Interviewer: What chemical problem does this site pose?

Designer: The target, a family 18 glycosyl hydrolase from Paenibacillus, presents a strand whose backbone can take hydrogen-bond partners, next to a helix bearing oily side chains. A binder has to suit both. Structures and outcomes here all come from computation, not from measurement.

Interviewer: The target sequence is: MMTYDEHGVWSDPGPVASNPWIEASLHFAITYVPSEKVLMGLPAYGNDWNLSDPANKSNRFIEWKDMPKLIASTQATPMRDAVTGSMYFNYTDTDGAKHVVWYEDEASIKQKTQYTKTYWLAGVSVYAMGMEDQRFWEAVSAGLK

The starting minibinder is: MTPEQREALRRAIPLAPGASMENYDRAERLFAGDFDVLVEPEPYRDENGRLRAHLHVIIVRRR

Modelled complex:
């Protein structure tokens, strides 16, 4: 089950995969497939929306491993959205354009991975190799175990 | 995965930028024992029309 891309660079801003959306997706999947054969998707990325671009052509995909550098360079203050379980922050770029970023952190990846136990799933499918680092894998391990 | 299998995978389809077997090995070491770690290629064409693959990393409980 591809439980990511609820929002992306093509859409309005929002989490890659909110908890309510994941839960609805998993409930649907296990109606048709035994839960022990279902893989849950995990996103090793976030998205950056340029809110000042009316053409909506400056949005960008941010790999997990690059997110700490973006937060540091923008001096942003990340916040957790209680409903979705996902992280977000706002910043103003060097051209004065306003941005919002939505991403997953260690805590949200751990929590989302715990759905594999809650729903008796086969495991996870991470999109994608090369985007993550050790912190990501440790969060996944913590959620699976 | 043996070194021979890793090289065969690399040669079959060029991987997406940034993908490496080092990340697979890191995951395999972390999950050894209770989980199987697999790689699933997802082919796509890049902006120049060349065939490449994103690699999904799959972690499955042993039951």
């Amino acid at each position: 089950m591809m439980t990511y891309d609820e929002h992306g660079v093509w859409s309005d801003p929002g989490p890659v995969a909110s908890n309510p959306w994941i839960e609805a997706s998993l409930h649907f999947a296990i109606t048709y497939v035994p839960s022990e054969k279902v893989l849950m998707g995990l996103p090793a990325y976030g998205n950056d929306w340029n809110l000042s671009d009316p053409a909506n052509k400056s949005n960008r995909f941010i790999e997990w491993k690059d997110m700490p550098k973006l937060i540091a360079s923008t001096q942003a203050t990340p916040m957790r959205d209680a409903v979705t379980g996902s992280m977000y922050f706002n910043y103003t770029d060097t051209d004065g354009a306003k941005h919002v970023v939505w991403y997953e952190d260690e805590a949200s990846i751990k929590q989302k991975t715990q759905y594999t136990k809650t729903y008796w799933l086969a495991g996870v499918s991470v999109y994608a190799m090369g985007m993550e680092d050790q912190r990501f894998w440790e969060a996944v391990s913590a959620g699976l175990k | 995965m043996t070194p021979e299998q890793r090289e065969a995978l690399r040669r079959a389809i060029p991987l997406a930028p940034g993908a490496s077997m080092e990340n697979y090995d890191r995951a395999e070491r972390l999950f050894a024992g209770d989980f199987d770690v697999l790689v699933e290629p997802e082919p796509y064409r890049d902006e120049n029309g060349r065939l490449r693959a994103h690699l999904h990393v799959i972690i499955v409980r042993r039951r």

How do they meet?

Designer: The binder's second strand pairs with the target's around Val124 and Val126, while its second helix lies against the target's Trp137 and Ser141. We compare each design with the template, the best so far.

Interviewer: Is V57W deleterious to binding?

Designer: No, it is predicted to be neutral, so the template stays. The binder's Val57, in that strand, makes a backbone hydrogen bond to the target's Val126 and touches Met129 and Trp137. Tryptophan shifts the pose and instead reaches the target's Met2, Tyr4 and Tyr127, apparently an even trade.

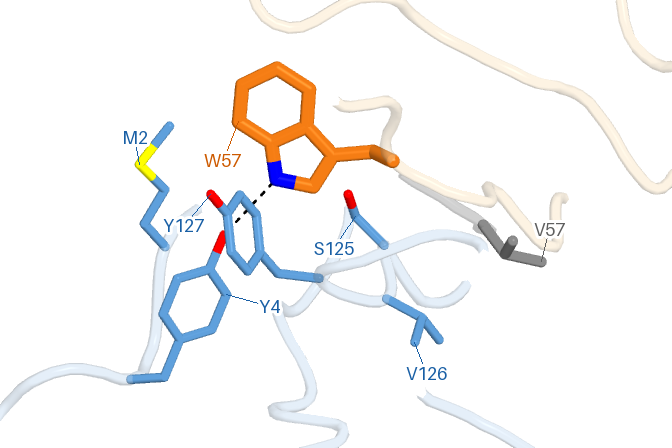
V57W near the target's Met2, Tyr4 and Tyr127, with the old binder overlaid on the new pose: old side chain gray, new orange, target blue. Each close-up shows one of several predicted models, with close polar atoms joined by dashes; the text follows the consensus of the predictions, so the two can differ.

Interviewer: Your verdict on L30A+F31Y+H54G?

Designer: A predicted hindrance. In the binder's helix, alanine loses Leu30's contact with the target's Trp137, and tyrosine loses Phe31's with Trp137 and Val140. In its strand, glycine gives up His54's hydrogen bond to the target's Tyr127. Any of these could contribute.

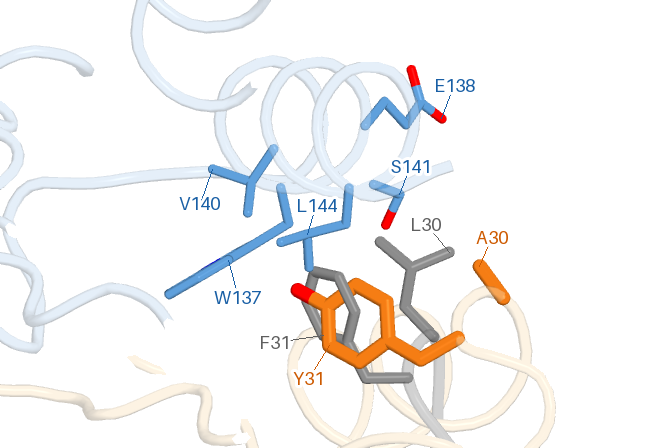
L30A and F31Y beside the target's Trp137, Val140, Ser141 and Leu144.

Interviewer: How would you classify L55Y?

Designer: Affinity-enhancing in the prediction, and it becomes the template. Both residues hold the target's Met129 through a backbone hydrogen bond and packing. An aromatic ring may suit methionine better, though the binder's Ile13 also gains contact with Met129, and its His56 a hydrogen bond to the target's Ser125.

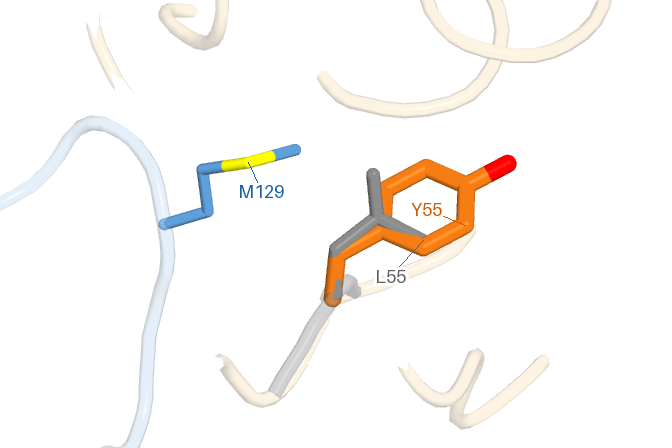
L55Y beside the target's Met129.

Interviewer: Is Y24F+L30T+H56F predicted to bind more strongly?

Designer: No, it appears comparable and is set aside. Binder position 24 only grazes the target's Met129 either way. Thr30 gains a hydrogen bond to the target's Gln134 but leaves Ser141 and Lys145, while Phe56 cannot keep histidine's bond to Ser125. Gains and losses may cancel.

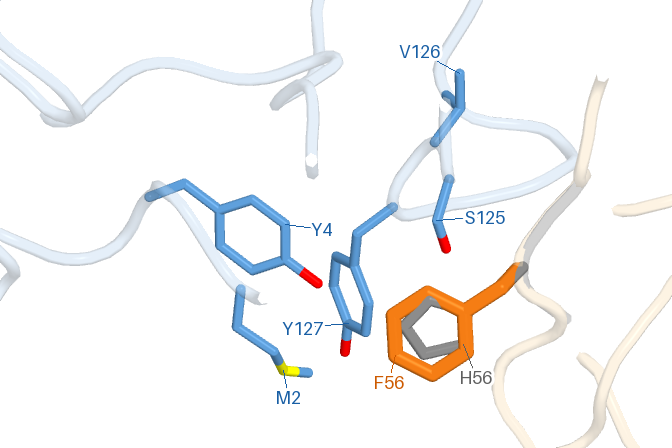
H56F near the target's Met2, Ser125 and Tyr127.

Interviewer: Does A8K harm binding?

Designer: Yes, it is predicted to be deleterious. Neither residue, in the binder's first helix, touches the target consistently. The binder's Arg26 loses packing against the target's Gln134 and Trp137, but the contacts don't explain why.

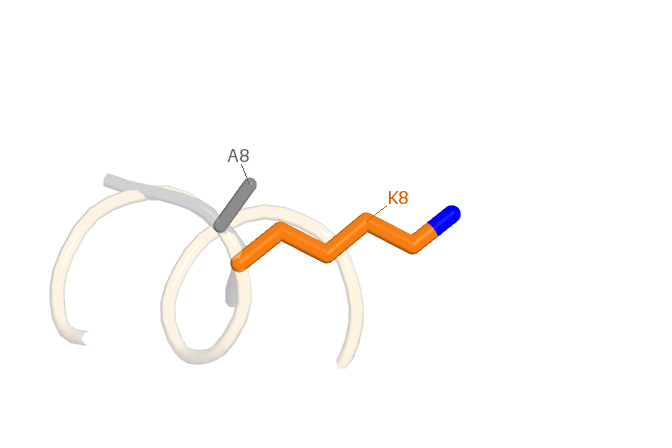
A8K, with no target residue close enough to draw.

Interviewer: Is I58V a help or a hindrance?

Designer: Neither, by prediction, so the template keeps isoleucine. Both are branched residues suited to a strand, and both rest against the target's Leu39 and Ser125. The extra carbon seems dispensable.

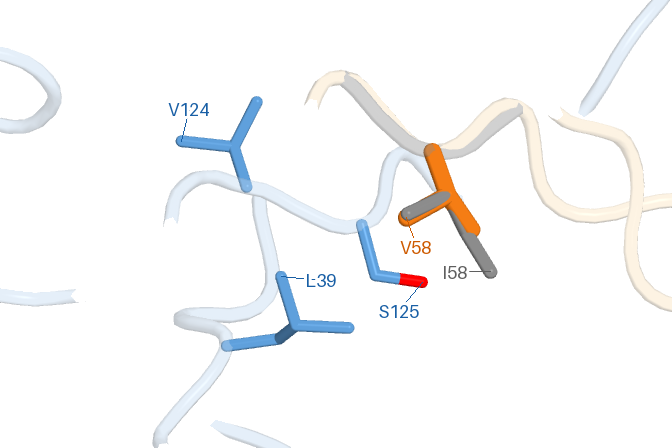
I58V beside the target's Leu39, Val124 and Ser125.

Interviewer: Where does L30F+H54L+V57P fall?

Designer: It is predicted to reduce affinity sharply. The binder's Phe30 still meets the target's Trp137, but Leu54 loses Tyr127. Proline has no backbone NH to donate, and position 57's bond to the target's Val126 goes. The pose shifts and the binder's Tyr55 releases Met129. Disrupted strand pairing is a plausible cause.

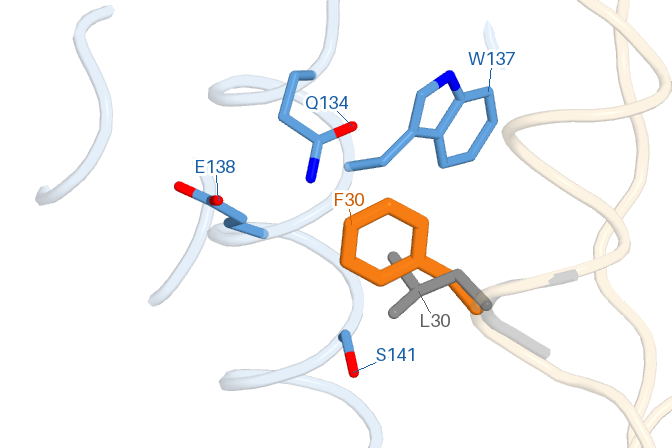
L30F near the target's Gln134, Trp137 and Glu138.

Interviewer: Should N23D+L30T+H56F bind more strongly?

Designer: No, predicted binding is similar, and the template stands. In the binder's helix, Asp23 trades the target's Met129 for Gly130 and brings its negative charge near Glu132. Thr30 again bonds to the target's Gln134, and Phe56 loses Ser125 and Met2.

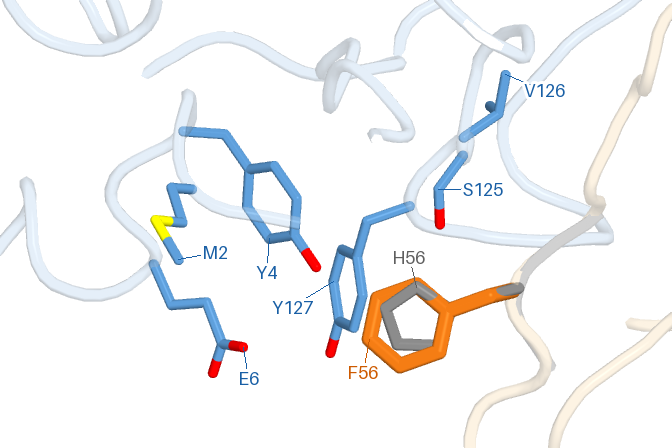
H56F near the target's Met2, Ser125 and Tyr127.

Interviewer: Is R26A+F35L+E42R deleterious?

Designer: Yes, severely, in the prediction. Alanine removes binder Arg26's hydrogen bond to the target's Gln134 and its packing on Trp137. In the binder's loop, Leu35 loses phenylalanine's contacts with the target's Leu144 and Lys145. Position 42, in the binder's first strand, had hardly any contact to lose, so I suspect the other two without excluding the charge reversal.

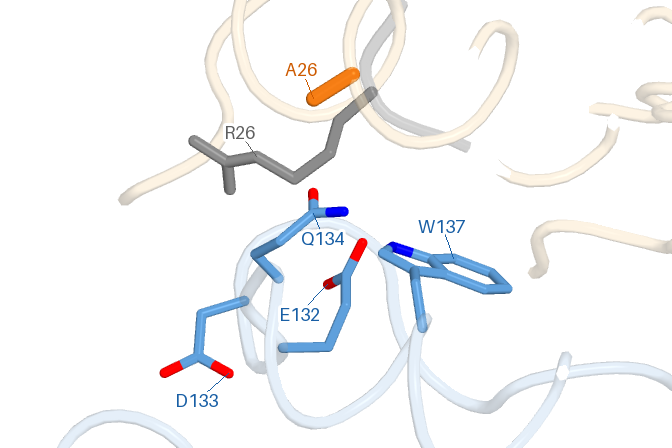
R26A near the target's Gln134 and Trp137.

Interviewer: What is your verdict on A19V+L30T+I58V?

Designer: A predicted help, and our new template. Valine offers more nonpolar surface where the binder's loop meets the target's Met129, which the binder's Leu9 now touches too. Thr30 bonds to the target's Gln134 and retains Trp137, while Val58 keeps its contacts. I58V alone was neutral, which points toward the other two without separating them.

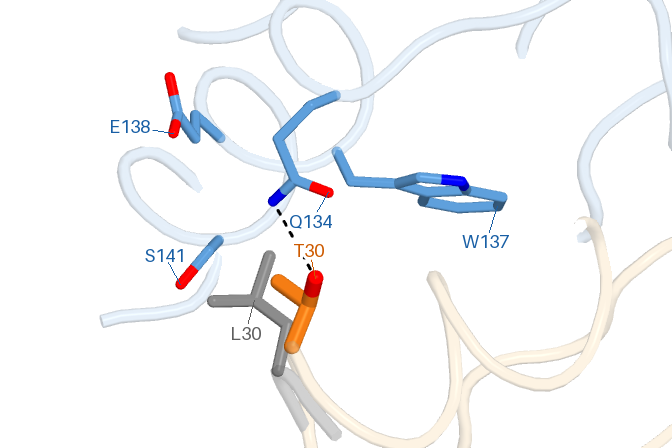
L30T beside the target's Gln134 and Trp137.

Interviewer: How do you classify R29K+H56F+V57T?

Designer: Affinity-reducing, as modelled. Binder position 29 has no lasting contact either way, but the pose moves. Phe56 leaves the target's Tyr127 and pairs with Met129, Thr57 loses valine's backbone bond to Val126, and the binder's His54 releases Tyr127. The strand seems to slip out of register.

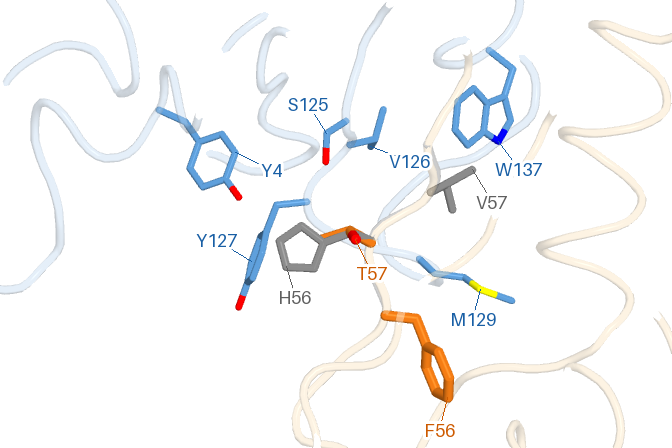
H56F and V57T near the target's Val126, Tyr127 and Met129.

Interviewer: Is L9Y+F35W+E42A expected to bind more strongly?

Designer: No, it is expected to bind far more weakly. The binder's Tyr9 loses the target's Met129, although Trp35 keeps Leu144 and Ala42 settles against Tyr127. The binder's Ile59 and Arg61 both lose their hold on Leu144, so the larger ring may crowd that corner.

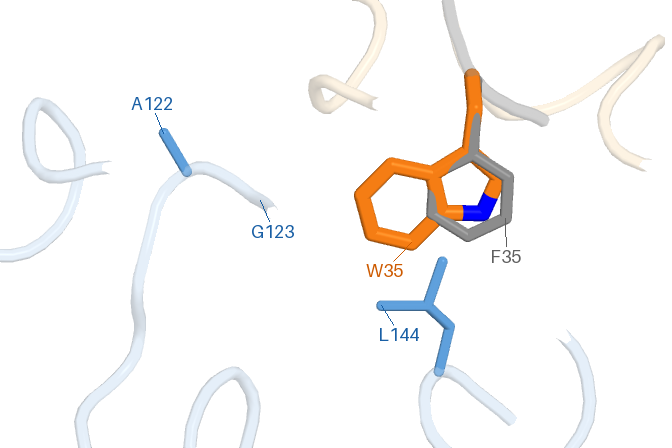
F35W near the target's Ala122, Gly123 and Leu144.

Interviewer: Is F35Y+V57T+R61L deleterious?

Designer: No, it is predicted to be advantageous and becomes the template. The binder's Tyr35 stays on the target's Leu144, and this time Thr57 keeps the Val126 backbone bond and Trp137 contact. Just past the binder's strand, Leu61 surrenders arginine's hydrogen bonds to the target's Thr116 and Leu144, but keeps the backbone bond to Ala122 and now packs there. Nonpolar contact may suit that spot, though no substitution can be credited alone.

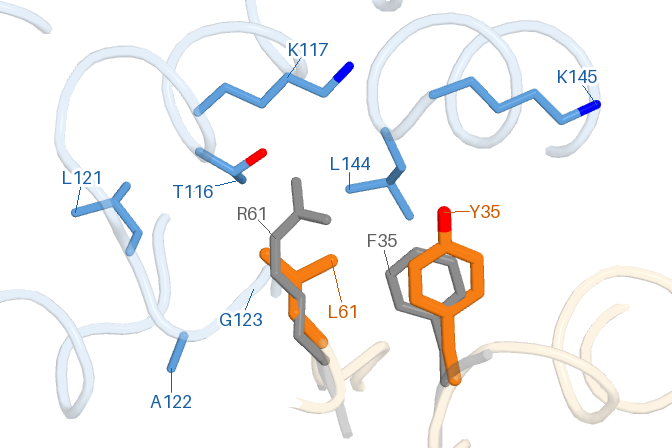
F35Y and R61L near the target's Thr116, Ala122 and Leu144.

Interviewer: Does Y35M+E42R+Y55V help or hinder?

Designer: It is a major predicted hindrance. The binder's Met35 still touches the target's Leu144, Val55 still holds Met129, and Arg42 only brushes Met2. The binder's Val39 loses Met129, but otherwise the contacts explain little. Removing two aromatic rings may thin the packing, and E42R was also in an earlier much weaker design.

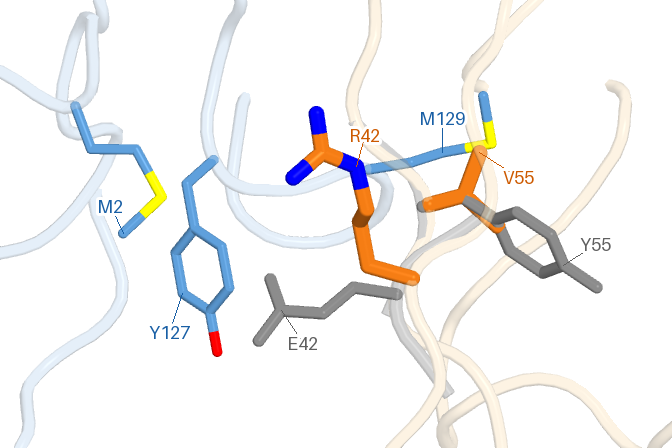
Y55V and E42R near the target's Met2, Tyr127 and Met129.

Interviewer: Which class fits E42D+H54Q+R63A?

Designer: Predicted affinity-reducing. The binder's Asp42 remains marginal. Gln54 touches the target's Tyr127 and Ala128 without histidine's hydrogen bond. At the binder's tail, alanine loses Arg63's packing on the target's Trp120 and its bond to the Leu121 backbone. Both ends of the paired stretch seem to loosen.

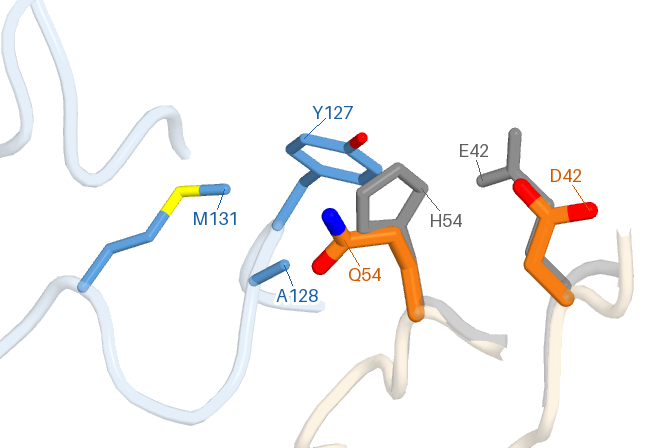
H54Q and E42D near the target's Tyr127 and Ala128.

Interviewer: Is F31L predicted to bind more strongly?

Designer: No, it appears to bind far more weakly. The binder's Phe31 spans the target's Trp137, Val140, Ser141 and Leu144, whereas leucine reaches only Trp137 and Ser141. The pose shifts, and the binder's His56 replaces Tyr55 as backbone partner to the target's Met129. This lone substitution suggests that the ring anchors the whole arrangement.

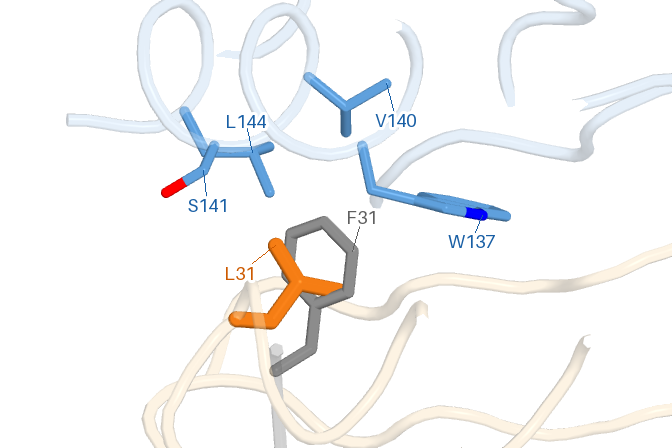
F31L beside the target's Trp137, Val140, Ser141 and Leu144.

Interviewer: Which design is best overall?

Designer: The one carrying A19V+L30T+F35Y+L55Y+V57T+I58V+R61L. Its interface is confidently modelled, and it is predicted to bind far better than the start.

Its sequence is: MTPEQREALRRAIPLAPGVSMENYDRAERTFAGDYDVLVEPEPYRDENGRLRAHYHTVIVLRR

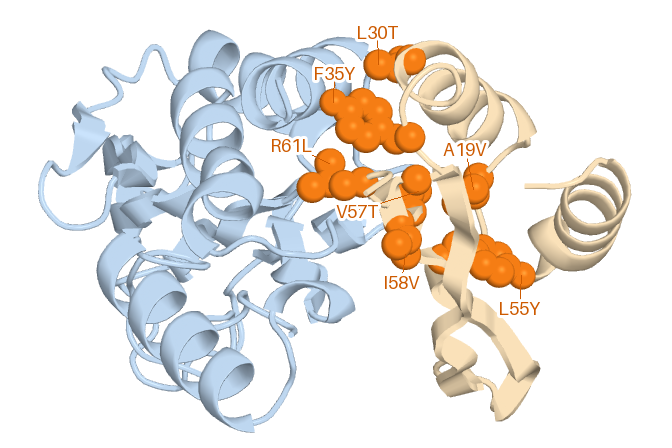
The final complex, with the target pale blue, the binder pale orange and the changed side chains as orange spheres.

Interviewer: What does this target want from a binder?

Designer: The predictions favor a strand whose positions 55, 57, 59 and 61 pair with the backbone of the target's Met129, Val126, Val124 and Ala122. They most clearly favor binder Phe31 on the hydrophobic patch around the target's Trp137, and Tyr55 against Met129. Binder position 58 accepts either valine or isoleucine.

Less certainly, since these changed in groups, they favor hydrogen-bonding side chains on the binder: His54 for the target's Tyr127, Thr30 for Gln134 and Arg63 for Leu121. They also lean toward binder Arg26 by the target's Gln134 and Trp137, phenylalanine or tyrosine at 35 by Leu144, and nonpolar residues at 19 and 61. They argue against shrinking Phe31, putting proline in the paired strand and stripping the contacts from its ends.